Our target was a DUF3060 domain-containing protein from Sphingomonas, and the sequence used may represent just one domain of it. The site was a patch of strands and adjoining loops, rich in glycine and alanine and dotted with acidic side chains. The binder was a nanobody, numbered here sequentially along its chain rather than by an antibody scheme.

Here is the target: MHDFRKLAVMILAPIAASWALPAQAQTEFSGAGENSEIDCNGGTVQVEGASNTLTIRGACTGLNLTGAGNRIVIDLATKSTIQVEGADNQIRWRAPGEARPRISMTGAGNRIMREK

And here is the starting nanobody: QVQLVESGGGVVQPGRSLRLSCAASGSISSRGIMGWYRQAPGKQRELVASILLSSDKTNYADSVKGRFTISRDNSKNTMYLQMNSLKPEDTAVYYCYANLRLRGPGGSYSWHDYWGQGTQVTVSS

Here is the predicted structure of the unmutated complex.
């Protein structure tokens, strides 16, 4: 009575290589009036909210902000983007060396500037 | 494509209440932010209250916490600001604001911000 098939299976423990970027490429935050620190792990971060104070680390390749009255400090990668839609958001950014993000913003009273 | 119309402003005595309404014409998505700003003469515009459309999370400026309540009625595309215990310092033009994800021609989505024309609130004896 030797069921040889039970052995063959194994292990399909497929190393499910989720190093595929979608899950690591985007970090999401949604909040109102929160103070938080976020690690983007080298990816983009999506922020939706109002009156949040956020410190975002991890050499981010992008920030997409939709909201009002948010204050953000973000560490950017050498190639990065910042997109803002909303009102009265304040973003201060840092990047290696002379690198600068590509910036797109719409709405009123938004400020995006290099920290220092 | 979306218009915001405020109503409910007026002149009231300190300690009284007012309710502002903001009616939105057009489609309102489940993603976005609505809120109330105010601007007093000689001062910068400030965010008074906000509500996230996806979750109904709210936030208030410290100066109005406990006195003002933001709410909305999705069946009427209307947002409200209930203002209780009004003080002379609340005197300002109040603006409805929205940042909405809307479907454009061709079916793609983009984000847009909208402002109402403002309604005056005056608190004085």
């Amino acid at each position: 009575m030797h069921d040889f098939r039970k052995l063959a299976v194994m292990i399909l423990a497929p190393i499910a290589a989720s190093w595929a970027l979608p899950a690591q490429a985007q970090t999401e935050f949604s909040g109102a009036g929160e103070n938080s620190e976020i690690d983007c792990n080298g990816g983009t971060v999506q922020v939706e909210g109002a009156s949040n104070t956020l410190t975002i680390r991890g050499a981010c390749t992008g920030l997409n902000l939709t909201g009002a009255g948010n204050r953000i400090v973000i560490d950017l990668a050498t190639k990065s983007t910042i997109q803002v839609e909303g009102a009265d958001n304040q973003i201060r950014w840092r990047a290696p060396g002379e690198a600068r993000p590509r910036i797109s913003m719409t709405g009123a009273g938004n400020r995006i500037m290099r920290e220092k | 494509q979306v218009q915001l119309v405020e109503s409910g402003g007026g002149v009231v005595q300190p300690g009284r209440s007012l309710r502002l309404s903001c009616a939105a014409s057009g489609s309102i998505s489940s993603r976005g932010i609505m809120g109330w700003y105010r601007q007093a003469p000689g001062k910068q515009r400030e965010l008074v209250a906000s509500i996230l459309l996806s979750s109904d999370k709210t936030n208030y400026a410290d100066s109005v916490k406990g006195r003002f309540t933001i709410s909305r009625d999705n069946s009427k595309n209307t947002m409200y600001l209930q203002m209780n215990s009004l003080k002379p310092e609340d005197t300002a033009v109040y603006y409805c604001y929205a940042n909405l994800r809307l479907r454009g021609p061709g079916g793609s989505y983009s984000w847009h911000d909208y402002w109402g024309q403002g309604t005056q609130v005056t608190v004085s004896s």

Every structure and binding change you will meet came from computer prediction, and none was measured in the lab.

Let's get our bearings in the starting model. From the binder's CDR1, R31 formed a salt bridge with target E48, and the G32 backbone hydrogen-bonded to the same glutamate. From CDR2, L52 lay against target G31, E48 and G49. From CDR3, Y97 covered target G86 and A87, while N99, W111 and H112 gathered around target E85. The framework joined in too, with Y37 hydrogen-bonding to target D88.

## Mutant 1: I33V and H112Y

We began with I33V in CDR1 and H112Y in CDR3, and the predicted binding call was a large gain. Isoleucine 33 had rested on target G49 and G67, whereas the shorter valine kept only G49. Histidine 112 had made a backbone hydrogen bond to target E85, which the tyrosine merely brushed.

So both edited positions gave up contact, and the additions came elsewhere. Binder Y97 reached target A68, and binder N99 settled against target G67, hydrogen-bonding to its backbone. Perhaps the nanobody seated itself better, but we cannot divide the credit between the edits. Both were carried into what I'll call the working design, the best one so far.

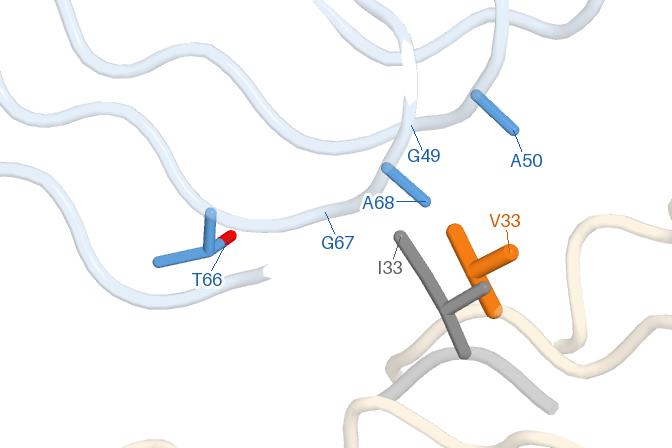
I33V near target G49 and G67, with the old side chain in gray, the new one in orange and target residues in blue. Dashes in these pictures mark polar contacts in a single prediction; some don't hold up in repeat predictions, and the text doesn't count them.

## Mutant 2: R31H and V33I

According to the prediction, R31H with V33I made the binder much worse at holding the target. No reliable pose emerged, so we have only the old contacts to reason from: R31 paired with target E48, and V33 rested on target G49. Histidine is shorter than arginine and mostly uncharged, making it a poor substitute in a salt bridge. That is a plausible cause, although the return to isoleucine may also have contributed. Neither edit was kept.

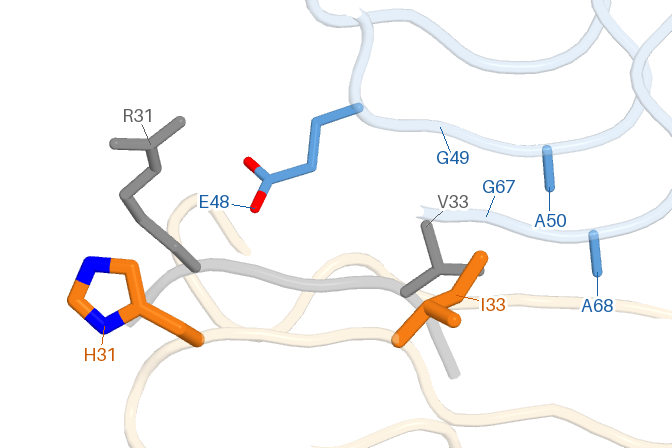
R31H and V33I near target E48, G49 and G67.

## Mutant 3: S50P

When S50P was introduced into the working design, predicted binding improved. This CDR2 serine had only grazed target A50, and the proline packed against it. Nearby, binder L52 moved off target S30 and E48 and onto G49, while binder N99 lost its packing on target G67. A compact, nonpolar ring probably suited the alanine's methyl group better than a hydroxyl did. S50P joined the working design.

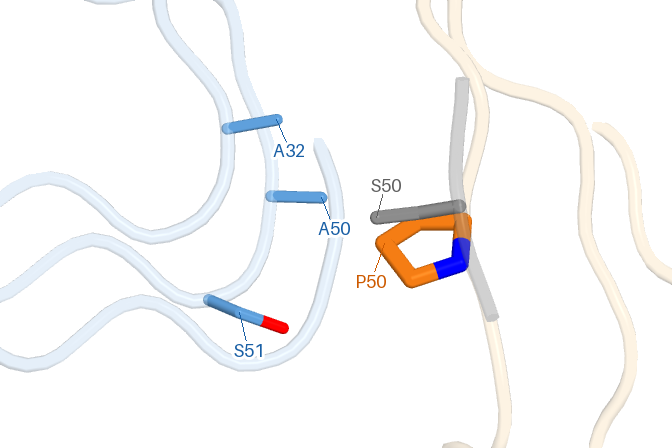
S50P near target A32, A50 and S51.

## Mutant 4: D113Y

Relative to the working design, D113Y weakened the modelled association with the target. The CDR3 aspartate had sat against target G86, whereas the tyrosine lay on G107, in a target loop. Packing was also added elsewhere, including binder V33 on target G67 and binder N99 on target T66, so the contacts don't readily explain the loss. A short side chain may simply have fitted this spot better. D113 stayed.

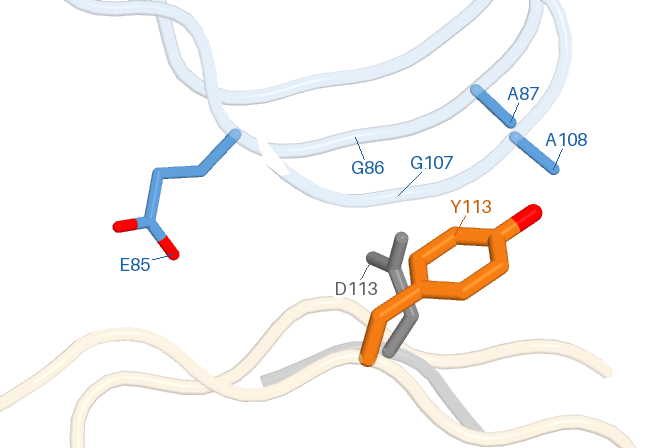
D113Y near target E85, G86 and G107.

## Mutant 5: L52H

In the prediction, the L52H mutant looked like a much worse binder than the working design. The CDR2 leucine had covered target G31, A32 and G49. Histidine kept G31 and A32, added S30, and hydrogen-bonded to target S30 and E48.

That sounds attractive, but notice what disappeared: the salt bridge from binder R31 to target E48, and the packing of binder N59 on target A32. The new hydrogen bonds apparently could not make up for disturbing the neighbours. We went on with leucine.

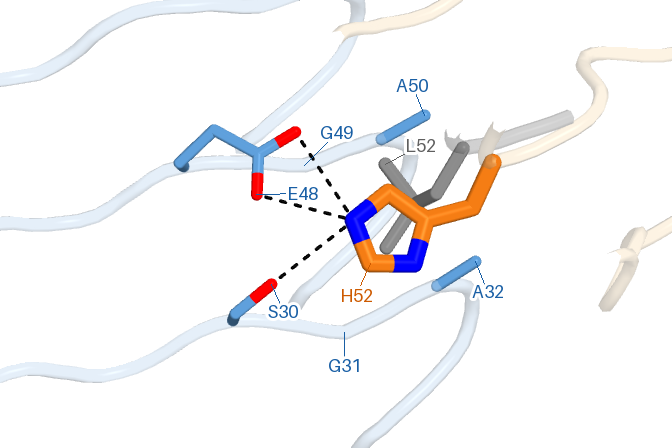
L52H near target S30, G31, A32, E48 and G49.

## Mutant 6: Y97R

For Y97R, the computed binding call was a large loss. The CDR3 tyrosine had packed on target A87, while arginine formed a salt bridge with target D88, and the pose shifted. Binder S54 and K57 gained hydrogen bonds to target E48 and S30, respectively. However, binder G32 lost its bond to target E48, V33 left target G49, and Y37 stopped packing on target D88. A charge pair seemed a poor trade for a flat ring on this surface of small residues. The edit was dropped.

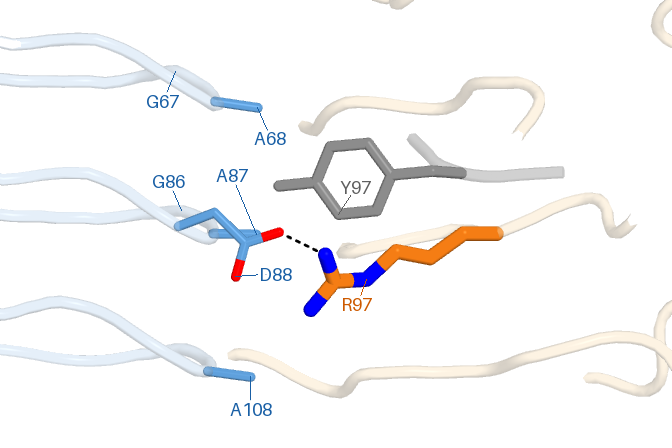
Y97R near target G86, A87 and D88.

## Mutant 7: Y112G

By the model's account, Y112G left the binder no better or worse at holding the target. Tyrosine 112 had only skimmed target E85, and glycine made no lasting contact. Removing the whole ring cost essentially nothing, which suggests that the first mutant owed its gain to V33, or to losing the histidine, more than to the tyrosine itself. Y112 remained in place.

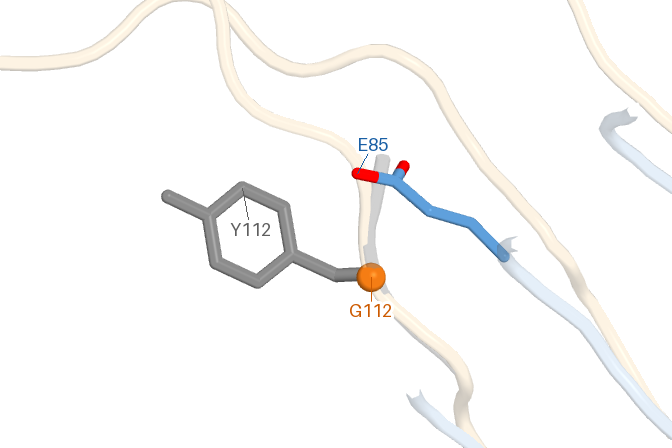
Y112G beside target E85.

## Mutant 8: P50Y and L52F

With P50Y and L52F introduced together, predicted binding was greatly weakened. The model could not place this mutant with confidence. In the working design, P50 had fitted against target A50, and L52 against target G31, A32 and G49. Two aromatic rings may have been too bulky where CDR2 approached so closely, though either one alone could have been responsible. Neither was carried forward.

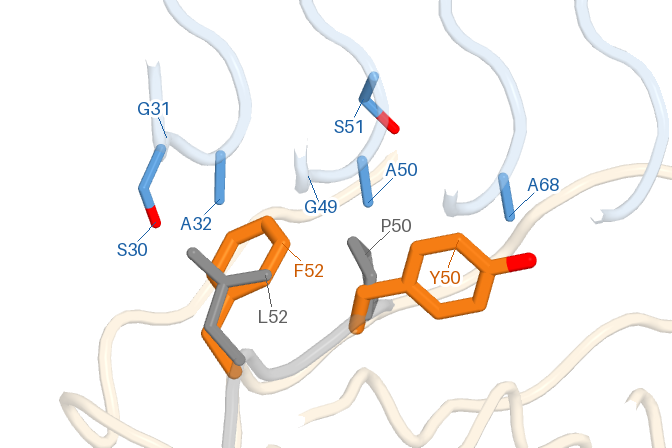
P50Y and L52F, with the mutant laid onto the earlier design's pose, near target G31, A32, G49 and A50.

## Mutant 9: Y97S

Compared with the working design, Y97S sharply weakened the predicted association. Where tyrosine had covered target A87, serine made no steady contact. Binder Y37 also lost both its hydrogen bond and its packing with target D88, and binder V33 slid from target G49 to G67.

Now put this beside Y97R. A long, charged replacement and a small, polar one both disturbed Y37, so the ring at 97 probably supported its framework neighbour as well as touching the target. The tyrosine was retained.

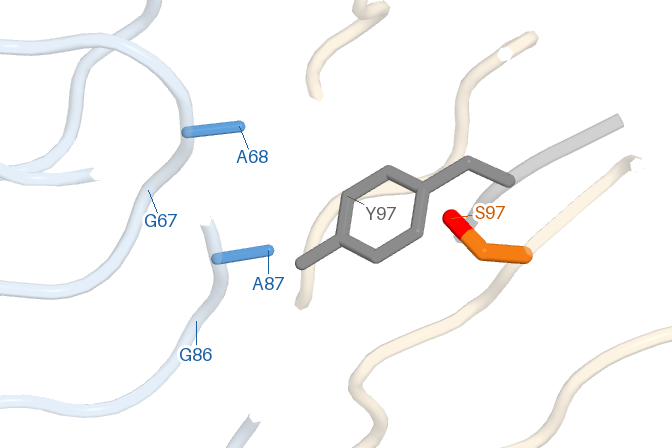
Y97S near target A68, G86 and A87.

## Mutant 10: S54H and W111E

The mutant carrying S54H and W111E looked, computationally, like a worse binder than the working design. In CDR2, position 54 stayed marginal, with serine grazing target S30 and E48 and histidine only E48. In CDR3, tryptophan 111 had spread across target E48, T66 and E85. Glutamate kept T66 and E85 but lost E48, and it brought a negative charge close to E85. Repulsion and reduced coverage are likely explanations, although the edits were not tested separately. Both were set aside.

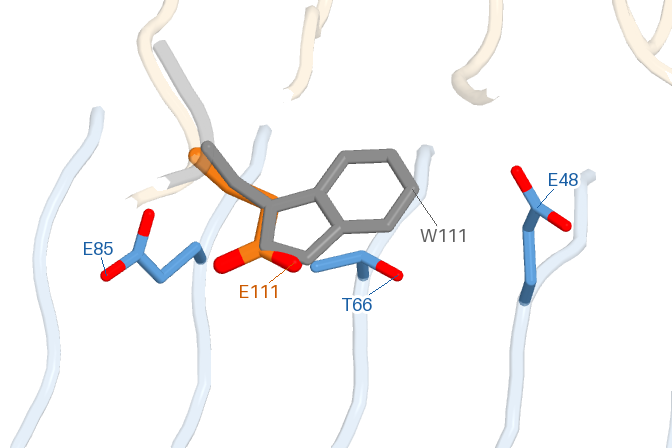
W111E near target E48, T66 and E85.

## Mutant 11: P50S and S110G

The predicted call for P50S with S110G was a loss of binding. Position 110, in CDR3, made no steady target contact as either serine or glycine. At position 50, the proline's packing on target A50 gave way to a glancing touch, and binder L52 moved off target G49 and back to S30 and E48. This mirrored the third mutant and supported the case for proline, though the glycine might also have loosened CDR3. The working design was unchanged.

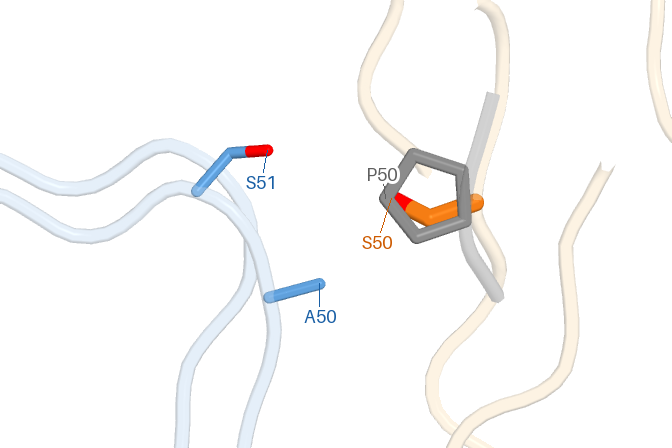
P50S near target A50 and S51.

## Mutant 12: N99T

According to the model, N99T made the binder neither better nor worse at holding the target. The CDR3 asparagine had hydrogen-bonded to the backbone of target G67, and threonine packed on target T66 instead. It looked like an even exchange, implying that the hydrogen bond was replaceable. The edit was not adopted.

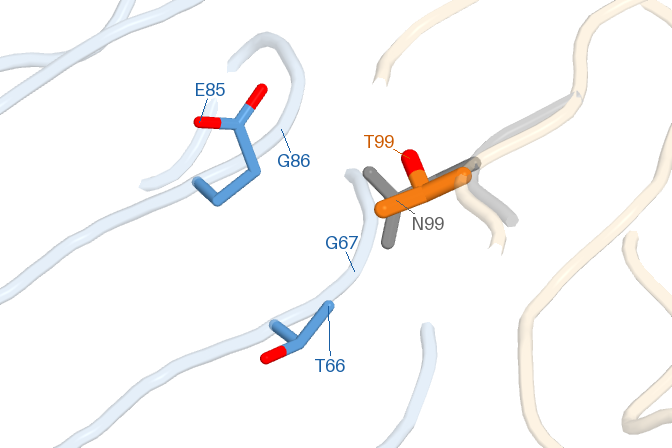
N99T near target T66 and G67.

## Mutant 13: N99V

When N99V went into the working design, binding was predicted to improve. Valine also gave up the asparagine's bond to target G67, but it packed on both T66 and E85 of the target. Meanwhile, binder D113 lost its packing on target G86.

Valine has nearly the shape of threonine, with a methyl in place of the hydroxyl. That nonpolar surface probably sat more comfortably against the threonine methyl and glutamate stem offered by the target. N99V was carried forward.

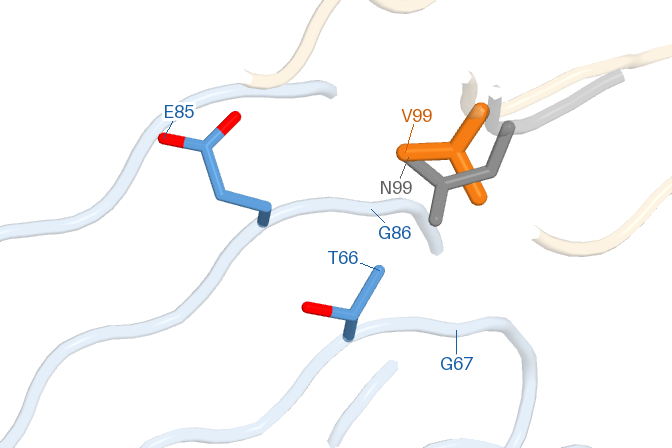
N99V near target T66, G67 and E85.

## Mutant 14: S108Y

Relative to the working design, S108Y did not appreciably alter the computed association. Neither serine nor tyrosine at this CDR3 position held a contact with the target, so the added ring presumably had nothing to pack against. The serine stayed.

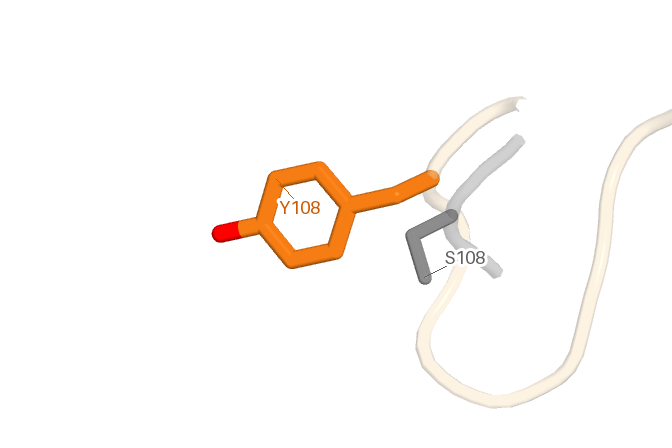
S108Y, with no target residue close enough to be drawn.

## Mutant 15: D113E

The D113E mutant looked like a far worse binder than the working design in the prediction. Aspartate 113 had sat near the like charge of target E85. The longer glutamate packed on target G107 and hydrogen-bonded to the backbone of target A108, and the pose shifted. Despite new CDR2 contacts, binder R45 lost its own bond to that A108 backbone, G32 lost its bond to target E48, and V33 left target G49.

Recall that tyrosine at 113 also reached target G107. In both cases, extending toward that loop seemed unhelpful, even when it created contacts. D113 was kept.

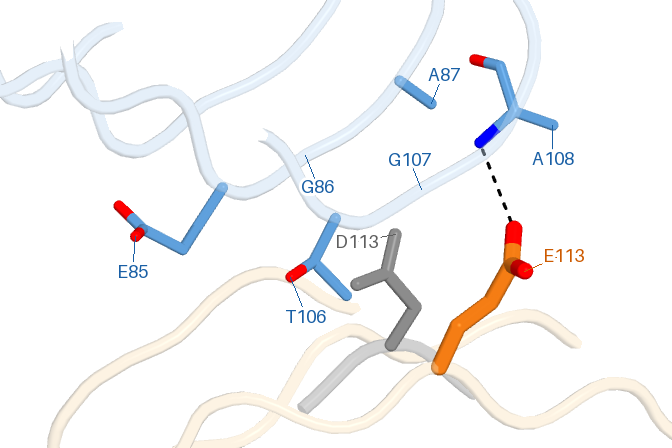
D113E near target E85, G107 and A108.

## Mutant 16: L52T and Y97L

For L52T with Y97L, the modelled binding call was a loss. Leucine 52 had packed on target G31 and G49, which threonine only brushed. Tyrosine 97 had packed on target A87 and hydrogen-bonded to its backbone, whereas leucine made only faint contact with target A68 and A87. Binder S54 gained hydrogen bonds to target S30 and E48, but the salt bridge from binder R31 to E48 vanished. Both smaller side chains apparently covered less of the site, and we cannot say which mattered more. Neither was kept.

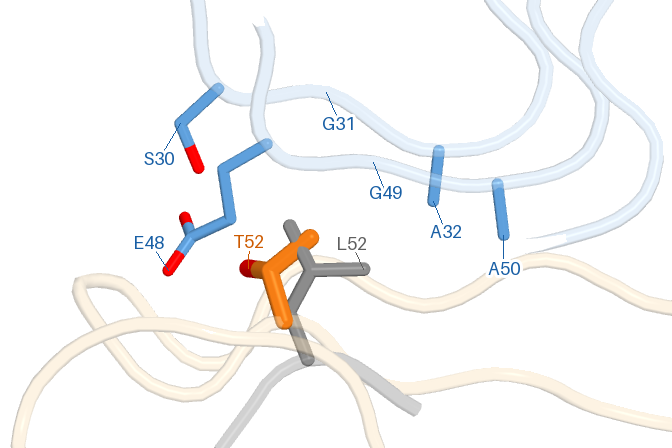
L52T near target S30, G31, E48 and G49.

## The resulting design

The best design overall was mutant 13, which carried I33V, S50P, N99V and H112Y. It was predicted to bind far better than the starting nanobody, and its interface was modelled with confidence.

Here is its sequence: QVQLVESGGGVVQPGRSLRLSCAASGSISSRGVMGWYRQAPGKQRELVAPILLSSDKTNYADSVKGRFTISRDNSKNTMYLQMNSLKPEDTAVYYCYAVLRLRGPGGSYSWYDYWGQGTQVTVSS

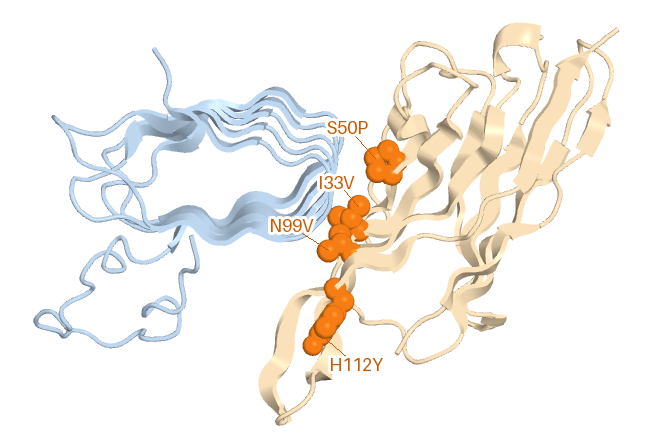
The whole final complex, with the target in pale blue, the binder in pale orange and the side chains that differ from the start as orange spheres.

So what did this target want from a binder? Over its glycines and alanines, the predictions favored close-fitting, largely nonpolar side chains: proline at binder position 50 against target A50, leucine at 52 over target G31 and G49, and valine at 99 against target T66 and E85. Valine at 33, over target G49 and G67, also belonged to the favored design, though it was never tested alone. At 97 they favored tyrosine, covering target A87 and bonding to its backbone.

Around that packing, the favored design met the target's acids with R31 and the G32 backbone at E48, Y37 and R45 at D88, and W111 lying over E85. Binder positions 108 and 112 appeared tolerant of change.

The predictions argued against replacing Y97 or L52 and against lengthening D113. More tentatively, because the edits came in pairs, they disfavored crowding CDR2 with aromatic rings, giving up R31, and placing an acid at 111. Above all, they favored preserving the existing fit, since a new hydrogen bond or salt bridge did not pay when it displaced the contacts around it.